The target is an EexN family lipoprotein from Salmonella enterica.

Target sequence: MLNNEKNKHYYTHLFFCIGITGCEDKTSVDWYVNHHNEMISKYTKCLLAKSWDDITCQNARSAINLEADKPDVRNGVIEARRQVMNRAMKGGDL

Starting binder sequence: MEEESFNVEAWDKAFIRFLRKFKKYLKKMKKKGKLSEERAEKYMKRFQSVVDYLVDKGRTPKSAEKYFSDLLKKLQ

Backbone model:
Amino acid sequence: MLNNEKNKHYYTHLFFCIGITGCEDKTSVDWYVNHHNEMISKYTKCLLAKSWDDITCQNARSAINLEADKPDVRNGVIEARRQVMNRAMKGGDL
Amino acid sequence: MEEESFNVEAWDKAFIRFLRKFKKYLKKMKKKGKLSEERAEKYMKRFQSVVDYLVDKGRTPKSAEKYFSDLLKKLQ
């Protein structure tokens, strides 16, 4: 009887952390190696922002190194570098 | 030989270093009136092609540095 409100809060908390295995860190190296589109998107933002002191940027780049032989990853890196080049042509900082 | 696998960080450093030199060179030539906007875009597209080739064929930062240096020499 008194447990209903506490049970609801525990359920919500447990559902996020225990019910969903590994309350997934969508910025970890392991996550990025399994999510190439998000990996390339993050890498591109990091390359443009030069935010390599950010651990999530380091993780995305590490995942790219692990997956570098795959065609979609190679093409994504090429596209990211083209965006940096286009920014430089428009007078952007490098 | 099974060398170091693809090293994105080393490639990024080499790419950015050469892009800065290339941009600086194009700015100087444009200021001197020796480079139209059309020709500048042509050289940037050529640079993109070299980078794409190196990603496809050359996987070491040292090979990239050689190709970037050769590209800069051809501009002079």
């Amino acid at each position: 009887m008194l447990n209903n409100e506490k049970n609801k809060h525990y359920y919500t908390h447990l559902f996020f952390c225990i019910g969903i295995t590994g309350c997934e860190d969508k910025t970890s190296v392991d996550w990025y190696v399994n999510h190439h589109n998000e990996m390339i998107s993050k890498y591109t933002k990091c390359l443009l922002a030069k935010s390599w002191d950010d651990i999530t940027c380091q993780n995305a780049r590490s995942a790219i190194n692990l997956e570098a032989d795959k065609p979609d990853v190679r093409n994504g890196v090429i596209e990211a570098r083209r965006q940096v080049m286009n920014r430089a042509m428009k007078g952007g900082d490098l | 030989m099974e060398e170091e696998s693809f090293n994105v960080e080393a490639w990024d450093k080499a790419f950015i270093r050469f892009l800065r030199k290339f941009k600086k060179y194009l700015k100087k030539m444009k200021k001197k009136g020796k480079l139209s906007e059309e020709r500048a875009e042509k050289y940037m597209k050529r640079f993109q092609s070299v980078v794409d080739y190196l990603v496809d064929k050359g996987r070491t930062p040292k090979s990239a540095e050689k190709y970037f240096s050769d590209l800069l020499k051809k501009l002079q």

All structures and outcomes here are computed predictions of the interface, and none has been checked by experiment.

With F22L, the binder's predicted hold on the target loosens, and the starting design remains the current lead. Neither Phe22 nor Leu22, in the binder's first helix, makes steady contact with the target. Elsewhere, binder Met44 loses its packing on target Met85, and binder Asp56 its salt bridge to target Arg74. The larger ring may help support the binder's own shape.

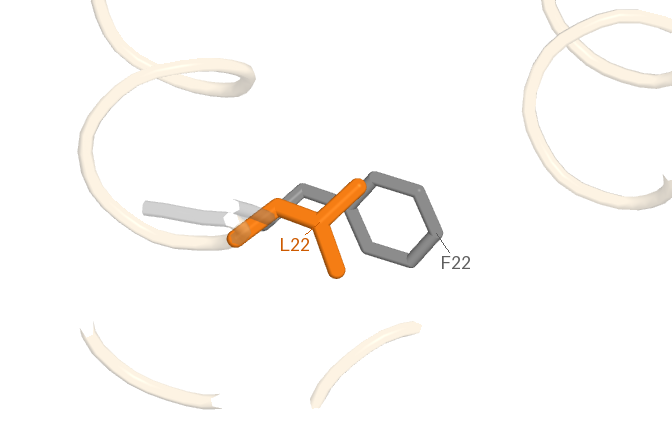
F22L, with no target residue near enough to draw; in the close-ups, the old side chain is gray, the new one orange and target residues blue. Each close-up shows one of several predicted models, with close polar atoms joined by dashes; the text counts only contacts that most of the models share.

Swapping in W11K is predicted to give a stronger binder, which becomes the current lead. Trp11, in the first helix, packs against target Arg81, whereas Lys11 only grazes it. Binder Phe22 gains contact with target Met89, and the Asp56 salt bridge is lost. A second positive charge near an arginine is no obvious benefit, so the gain may come from removing a bulky ring.

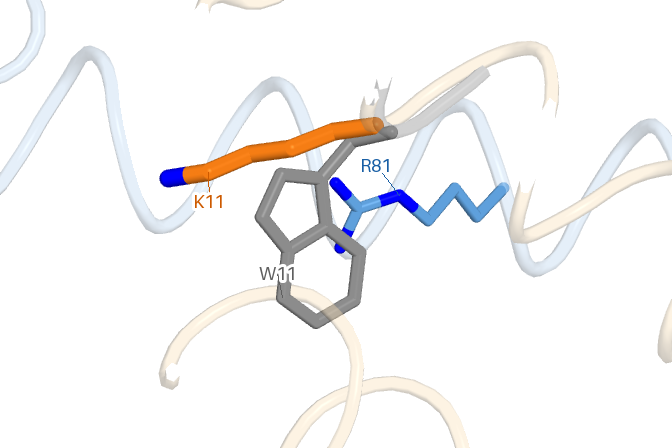
W11K beside target Arg81.

Owing to K23L and V55I, the modeled complex changes little in strength, and neither edit is kept. In the first helix, Lys23 hydrogen-bonds to the backbone of target Ala88 and Gly92 and packs on Ala88 and Met89. Leu23 cannot make those bonds and rests on target Met89 and Leu94. In the second helix, Ile55 just brushes target Arg81, as Val55 does. Binder Leu19 and Phe22 lose some packing, which the new leucine may offset.

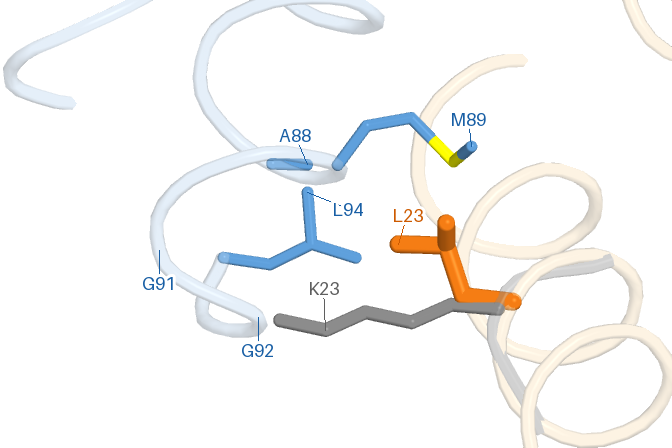
K23L with target Ala88, Met89, Gly91, Gly92 and Leu94.

The modeled complex suggests that V51A tightens binding relative to the current lead, and the edit is carried forward. Neither valine nor alanine at this second-helix position touches the target steadily, so the contacts do not explain the gain. Alanine is smaller and more favorable in a helix, and either property could help the binder settle into place.

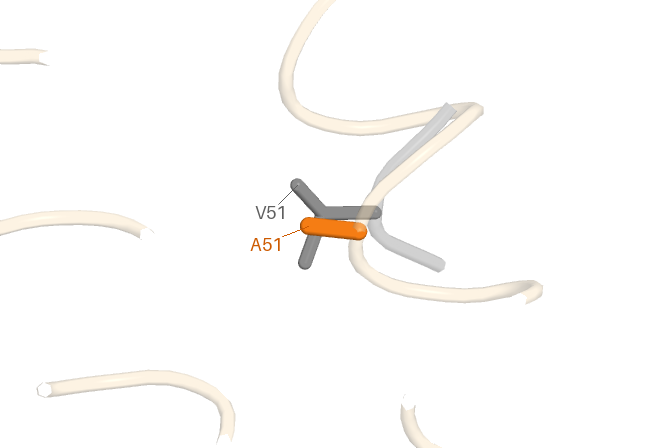
V51A, with no target residue close enough to be drawn.

After K23Q, the binder is expected to hold the target more loosely than the current lead does, and Lys23 stays. Gln23 preserves the hydrogen bonds to the backbone of target Ala88 and Gly92 but no longer packs on Ala88 or Met89. Binder Gln48 also loses a hydrogen bond to the backbone of target Ile78. Together with the Leu23 variant, this suggests that nonpolar contact matters at position 23 and that hydrogen bonds alone are not enough.

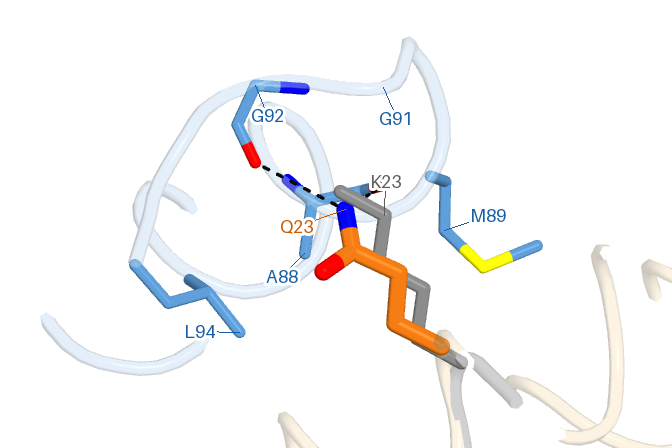
K23Q with target Ala88, Met89, Gly91, Gly92 and Leu94.

With D12N and D52L, the predicted hold loosens sharply, and both edits are dropped. In the current lead, binder Asp12 in the first helix hydrogen-bonds to target Tyr43, packs on Tyr43 and Leu47, and forms a salt bridge with Arg61. Binder Asp52 in the second helix pairs with target Arg81. The variant cannot be placed reliably on the target. Removing negative charge opposite these arginines is a likely cause, though the two edits cannot be separated.

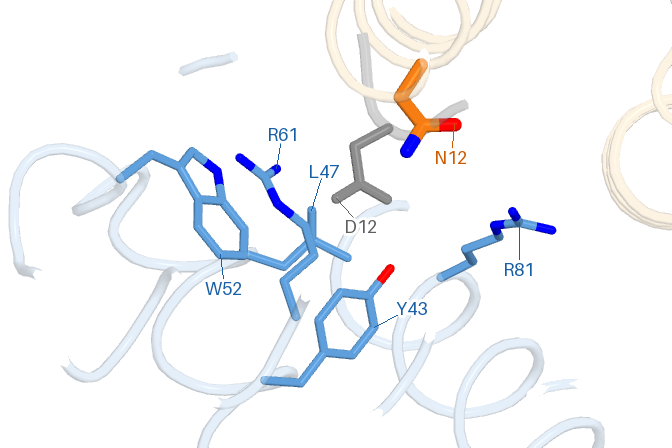
D12N, laid onto the earlier design's pose, with target Tyr43, Leu47, Trp52, Arg61 and Arg81.

Swapping in N7T and G58N is predicted to make a much stronger binder, and this variant takes over as the current lead. Both positions lie in binder loops. Asn7 has no steady target contact and Thr7 only skims target Asn65, while position 58 has none before or after. Binder Val55 gains packing on target Ile78, and binder Gln48 loses contact with Ile78 and Arg82. These small shifts hardly explain so large a gain. A change in loop shape is possible, but neither edit can be credited alone.

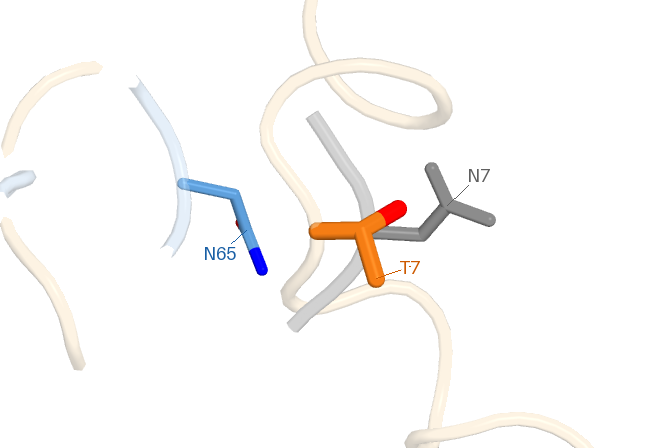
N7T beside target Asn65.

Owing to Q48T, the modeled complex weakens greatly, so Gln48 is retained. Both side chains pack against target Met85 from the binder's second helix, and the contacts give no clear reason for the drop. Threonine is shorter and branches next to the backbone, so it may suit the helix less well or cover the methionine less fully.

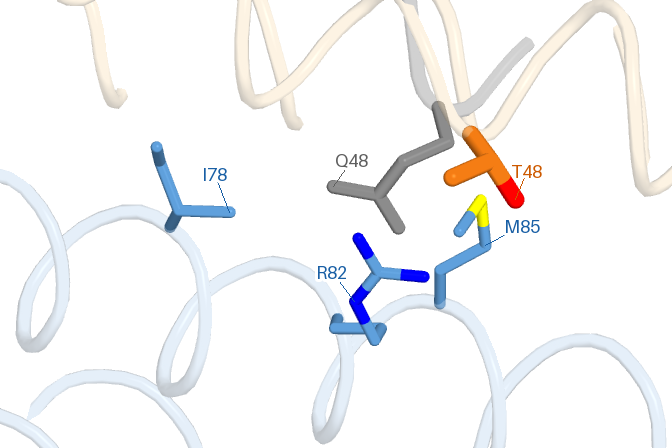
Q48T with target Ile78, Arg82 and Met85.

The modeled complex suggests that F15L and R20K together loosen binding severely, and the current lead stands. Both are in the first helix, where Phe15 lies against target Arg81, Val84 and Met85, and Arg20 packs on target Leu94 and hydrogen-bonds to its backbone. No dependable binding pose emerges for the variant. Leucine offers less surface than phenylalanine, and lysine fewer hydrogen-bond donors than arginine, so either edit could contribute.

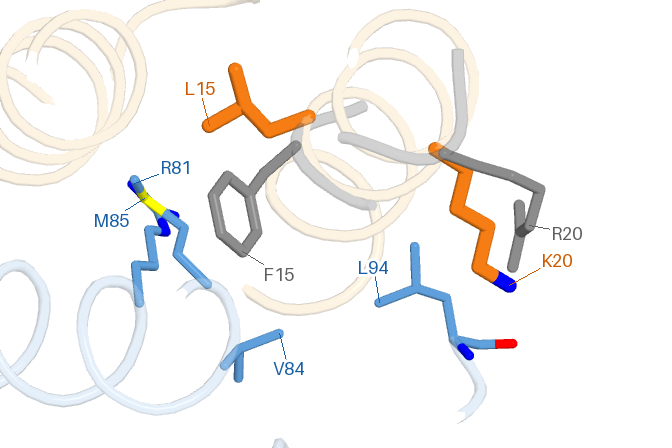
F15L and R20K, laid onto the earlier design's pose, with target Arg81, Val84, Met85 and Leu94.

After L54Y, the binder is predicted to hold on far more loosely than the current lead, and the edit is discarded. Leu54, in the second helix, has only a glancing contact with target Arg81, and Tyr54 has no steady contact. Binder Gln48 gains packing on target Arg82. So little changes at the interface that the cause may lie within the binder, where a large ring could disturb the packing.

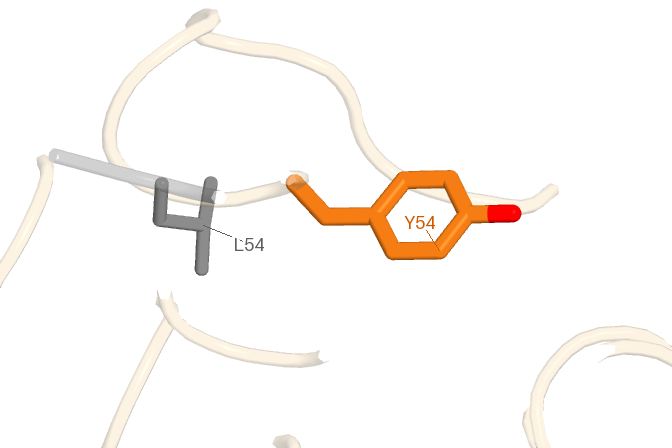
L54Y, with the old binder laid onto the new pose and no target residue near enough to draw.

With M44K and V55F, the modeled hold loosens, and neither second-helix edit is carried forward. Lys44 packs on target Met85 and Met89 as Met44 does, but brings a charge to a nonpolar patch. Val55 rests on target Arg74 and Ile78, while Phe55 leaves Ile78 and spreads across Ala68, Val73, Arg74 and Val77. Binder Gln48 again reaches target Arg82. Broader contact does not improve this variant, though either edit could be responsible for the loss.

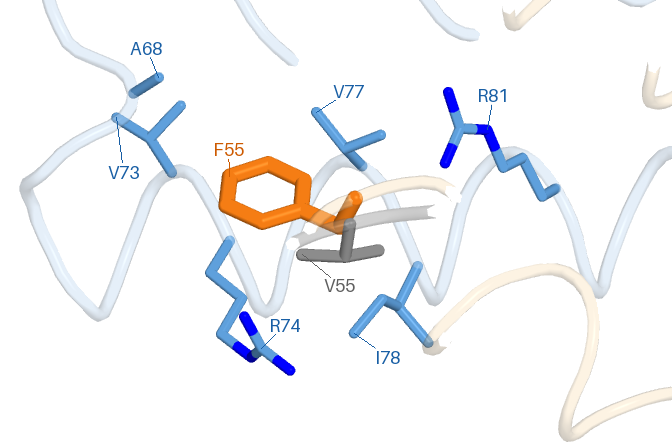
V55F with target Ala68, Val73, Arg74, Val77, Ile78 and Arg81.

Swapping in D12F and L19G is expected to leave a much weaker binder, and the current lead is unchanged. In that design, binder Asp12 hydrogen-bonds to target Tyr43 and forms salt bridges with Arg61 and Arg81, while binder Leu19 packs on target Val84, Met85, Ala88 and Leu94. The variant's position on the target is uncertain. Phenylalanine cannot supply the polar bonds, and glycine removes a nonpolar side chain and tends to destabilize helices, so both edits are plausible causes.

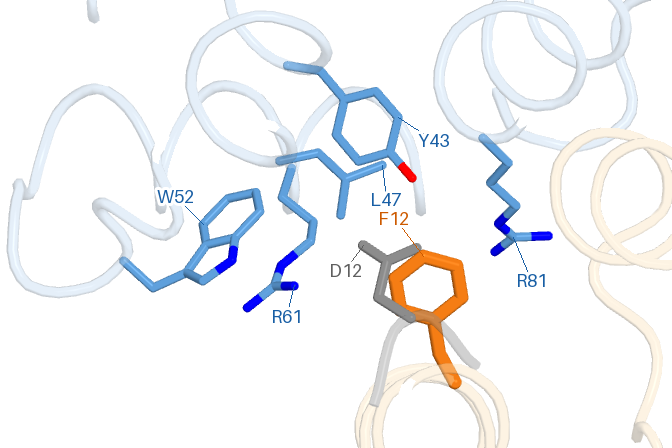
D12F, laid onto the earlier design's pose, with target Tyr43, Leu47, Trp52, Arg61 and Arg81.

Owing to A40M, the complex shows no real change in predicted strength, and the edit is not adopted. Position 40, in the binder's second helix, has no steady target contact with either side chain, which probably explains its tolerance. Binder Gln48 and Val55 pick up packing on target Arg82 and Val77, respectively, with no evident benefit.

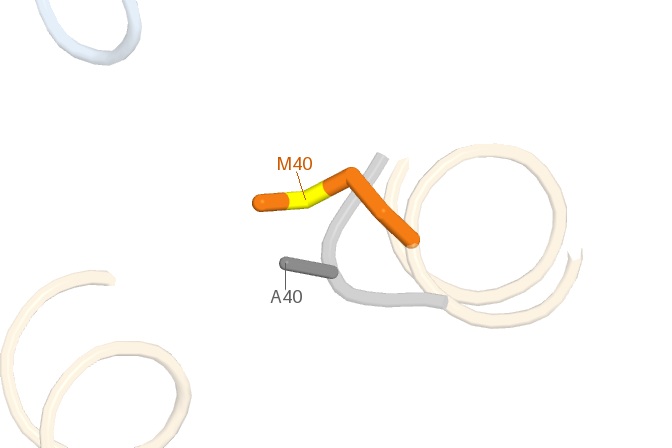
A40M, with no target residue within drawing range.

The modeled complex suggests that K11T and M44I loosen binding, so both are set aside. Thr11 forms a hydrogen bond to target Arg81, which Lys11 merely grazes. Ile44 keeps the packing on target Met85 and Met89, and binder Val55 gains contact with target Val77. The contacts do not account for the loss. Both new side chains branch near the backbone and may fit their helices less comfortably, but their effects cannot be told apart.

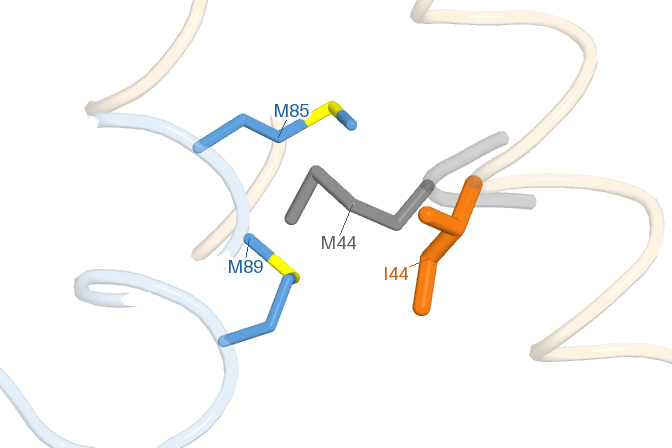
M44I with target Met85 and Met89.

After F15L alone, the binder is predicted to hold the target much more loosely than the current lead does, and Phe15 stays. Leu15 still touches target Arg81 and Met85 but no longer reaches Val84. Binder Lys23 loses its hydrogen bond to target Ala88, while binder Met44 gains contact with target Asn86. Leucine appears too small for this site. F15L is thus enough for a large loss without R20K, whose own effect remains unknown.

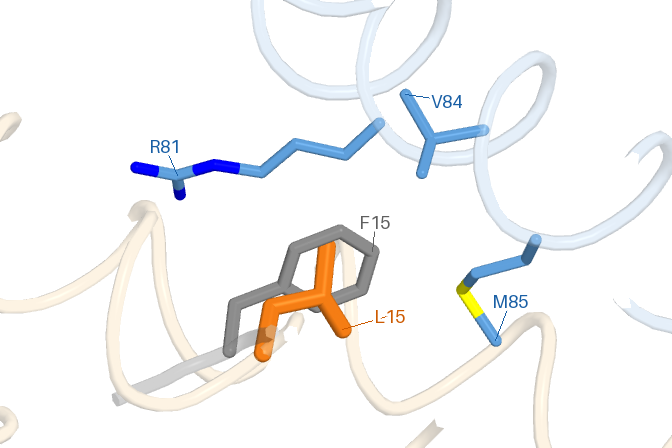
F15L with target Arg81, Val84 and Met85.

With F15Q, the predicted hold loosens greatly, and the edit is not kept. Gln15 packs on target Arg81 and hydrogen-bonds to its backbone, but gives up Val84 and Met85. Binder Leu19 also loses target Ala88. New contacts from binder Asp52 to target Arg82 and from binder Val55 to target Val77 do not compensate. As with leucine, the likely problem is losing the broad nonpolar face of the ring.

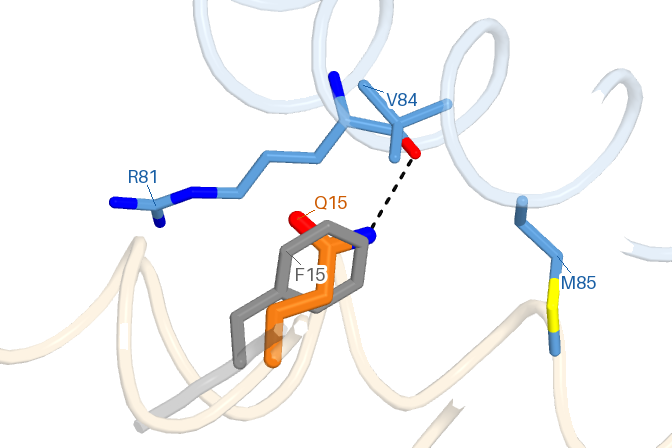
F15Q with target Arg81, Val84 and Met85.

Swapping in L54M is predicted to give a far weaker binder, so Leu54 remains. Methionine touches target Arg81 as lightly as leucine does, and binder Val55 gains packing on target Val77, neither of which explains the drop. Since both a ring and a flexible chain fare poorly here, leucine's particular shape may be important to the binder's own structure.

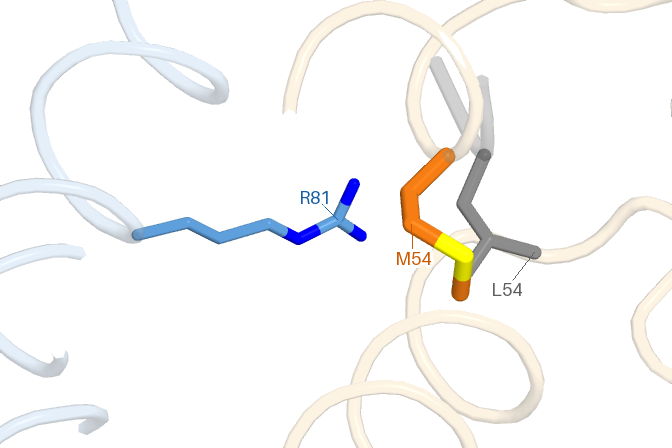
L54M beside target Arg81.

Owing to K11H, the modeled complex weakens, and Lys11 is retained. His11, like lysine, makes only faint contact with target Arg81, and binder Leu54 gains a backbone hydrogen bond to that arginine. The contacts leave the result unexplained. Lysine outperforms both tryptophan and histidine, which may reflect a preference for a flexible, helix-friendly side chain.

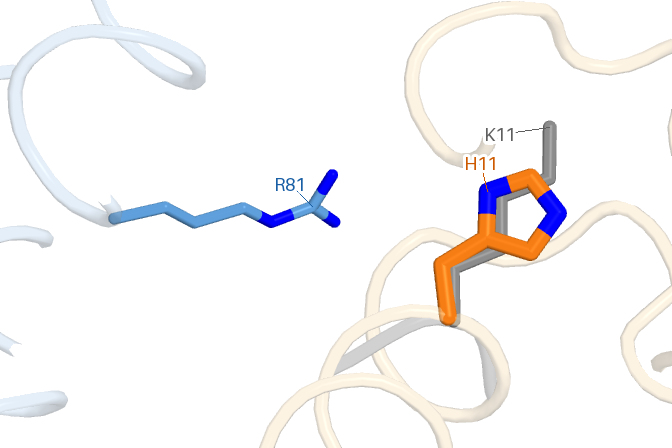
K11H beside target Arg81.

The best design overall carries N7T, W11K, V51A and G58N. It has a confidently modeled interface and is predicted to bind far better than the starting design.

Final binder sequence: MEEESFTVEAKDKAFIRFLRKFKKYLKKMKKKGKLSEERAEKYMKRFQSVADYLVDKNRTPKSAEKYFSDLLKKLQ

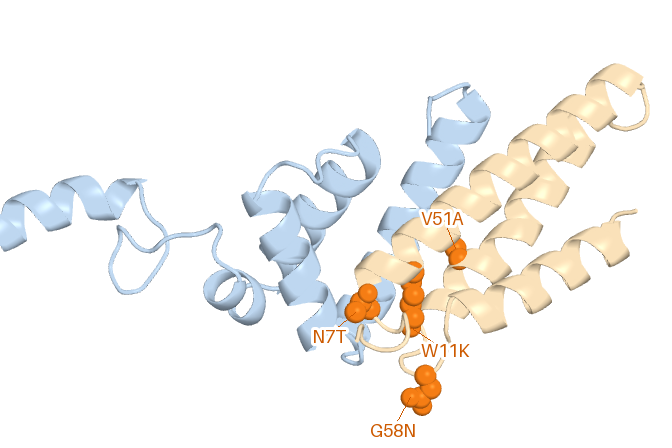
The whole final complex, with the target in pale blue, the binder in pale orange and side chains that differ from the start as orange spheres.

The predictions favor a binder that covers the target's nonpolar patch at Val84, Met85, Ala88, Met89 and Leu94. The binder's aromatic Phe15 is the clearest requirement there, supported by Leu19, Met44, Phe47 and the long side chain of Gln48. At the edge of the patch, binder Arg20 and Lys23 combine packing with hydrogen bonds to the target's backbone.

The models also favor acidic side chains opposite the target's arginines. Binder Asp12 links target Tyr43, Arg61 and Arg81, although it is only ever edited alongside another position, and binder Asp56 pairs with target Arg74. Small nonpolar residues complete the fit: binder Val8 packs on target Tyr43, Arg61, Ile64 and Asn65, binder Val55 on Arg74 and Ile78, and binder Ala51, in the final model, on Arg81.

At the binder's margins, the predictions prefer Lys11, Leu54, Phe22 and the pairing of Thr7 with Asn58, despite their limited contact with the target. They argue against shrinking Phe15 or making it polar, replacing Leu54, putting threonine at 48 or glutamine at 23, and stripping away the acidic residues that face the arginines. An added hydrogen bond or wider contact does not by itself signal tighter predicted binding.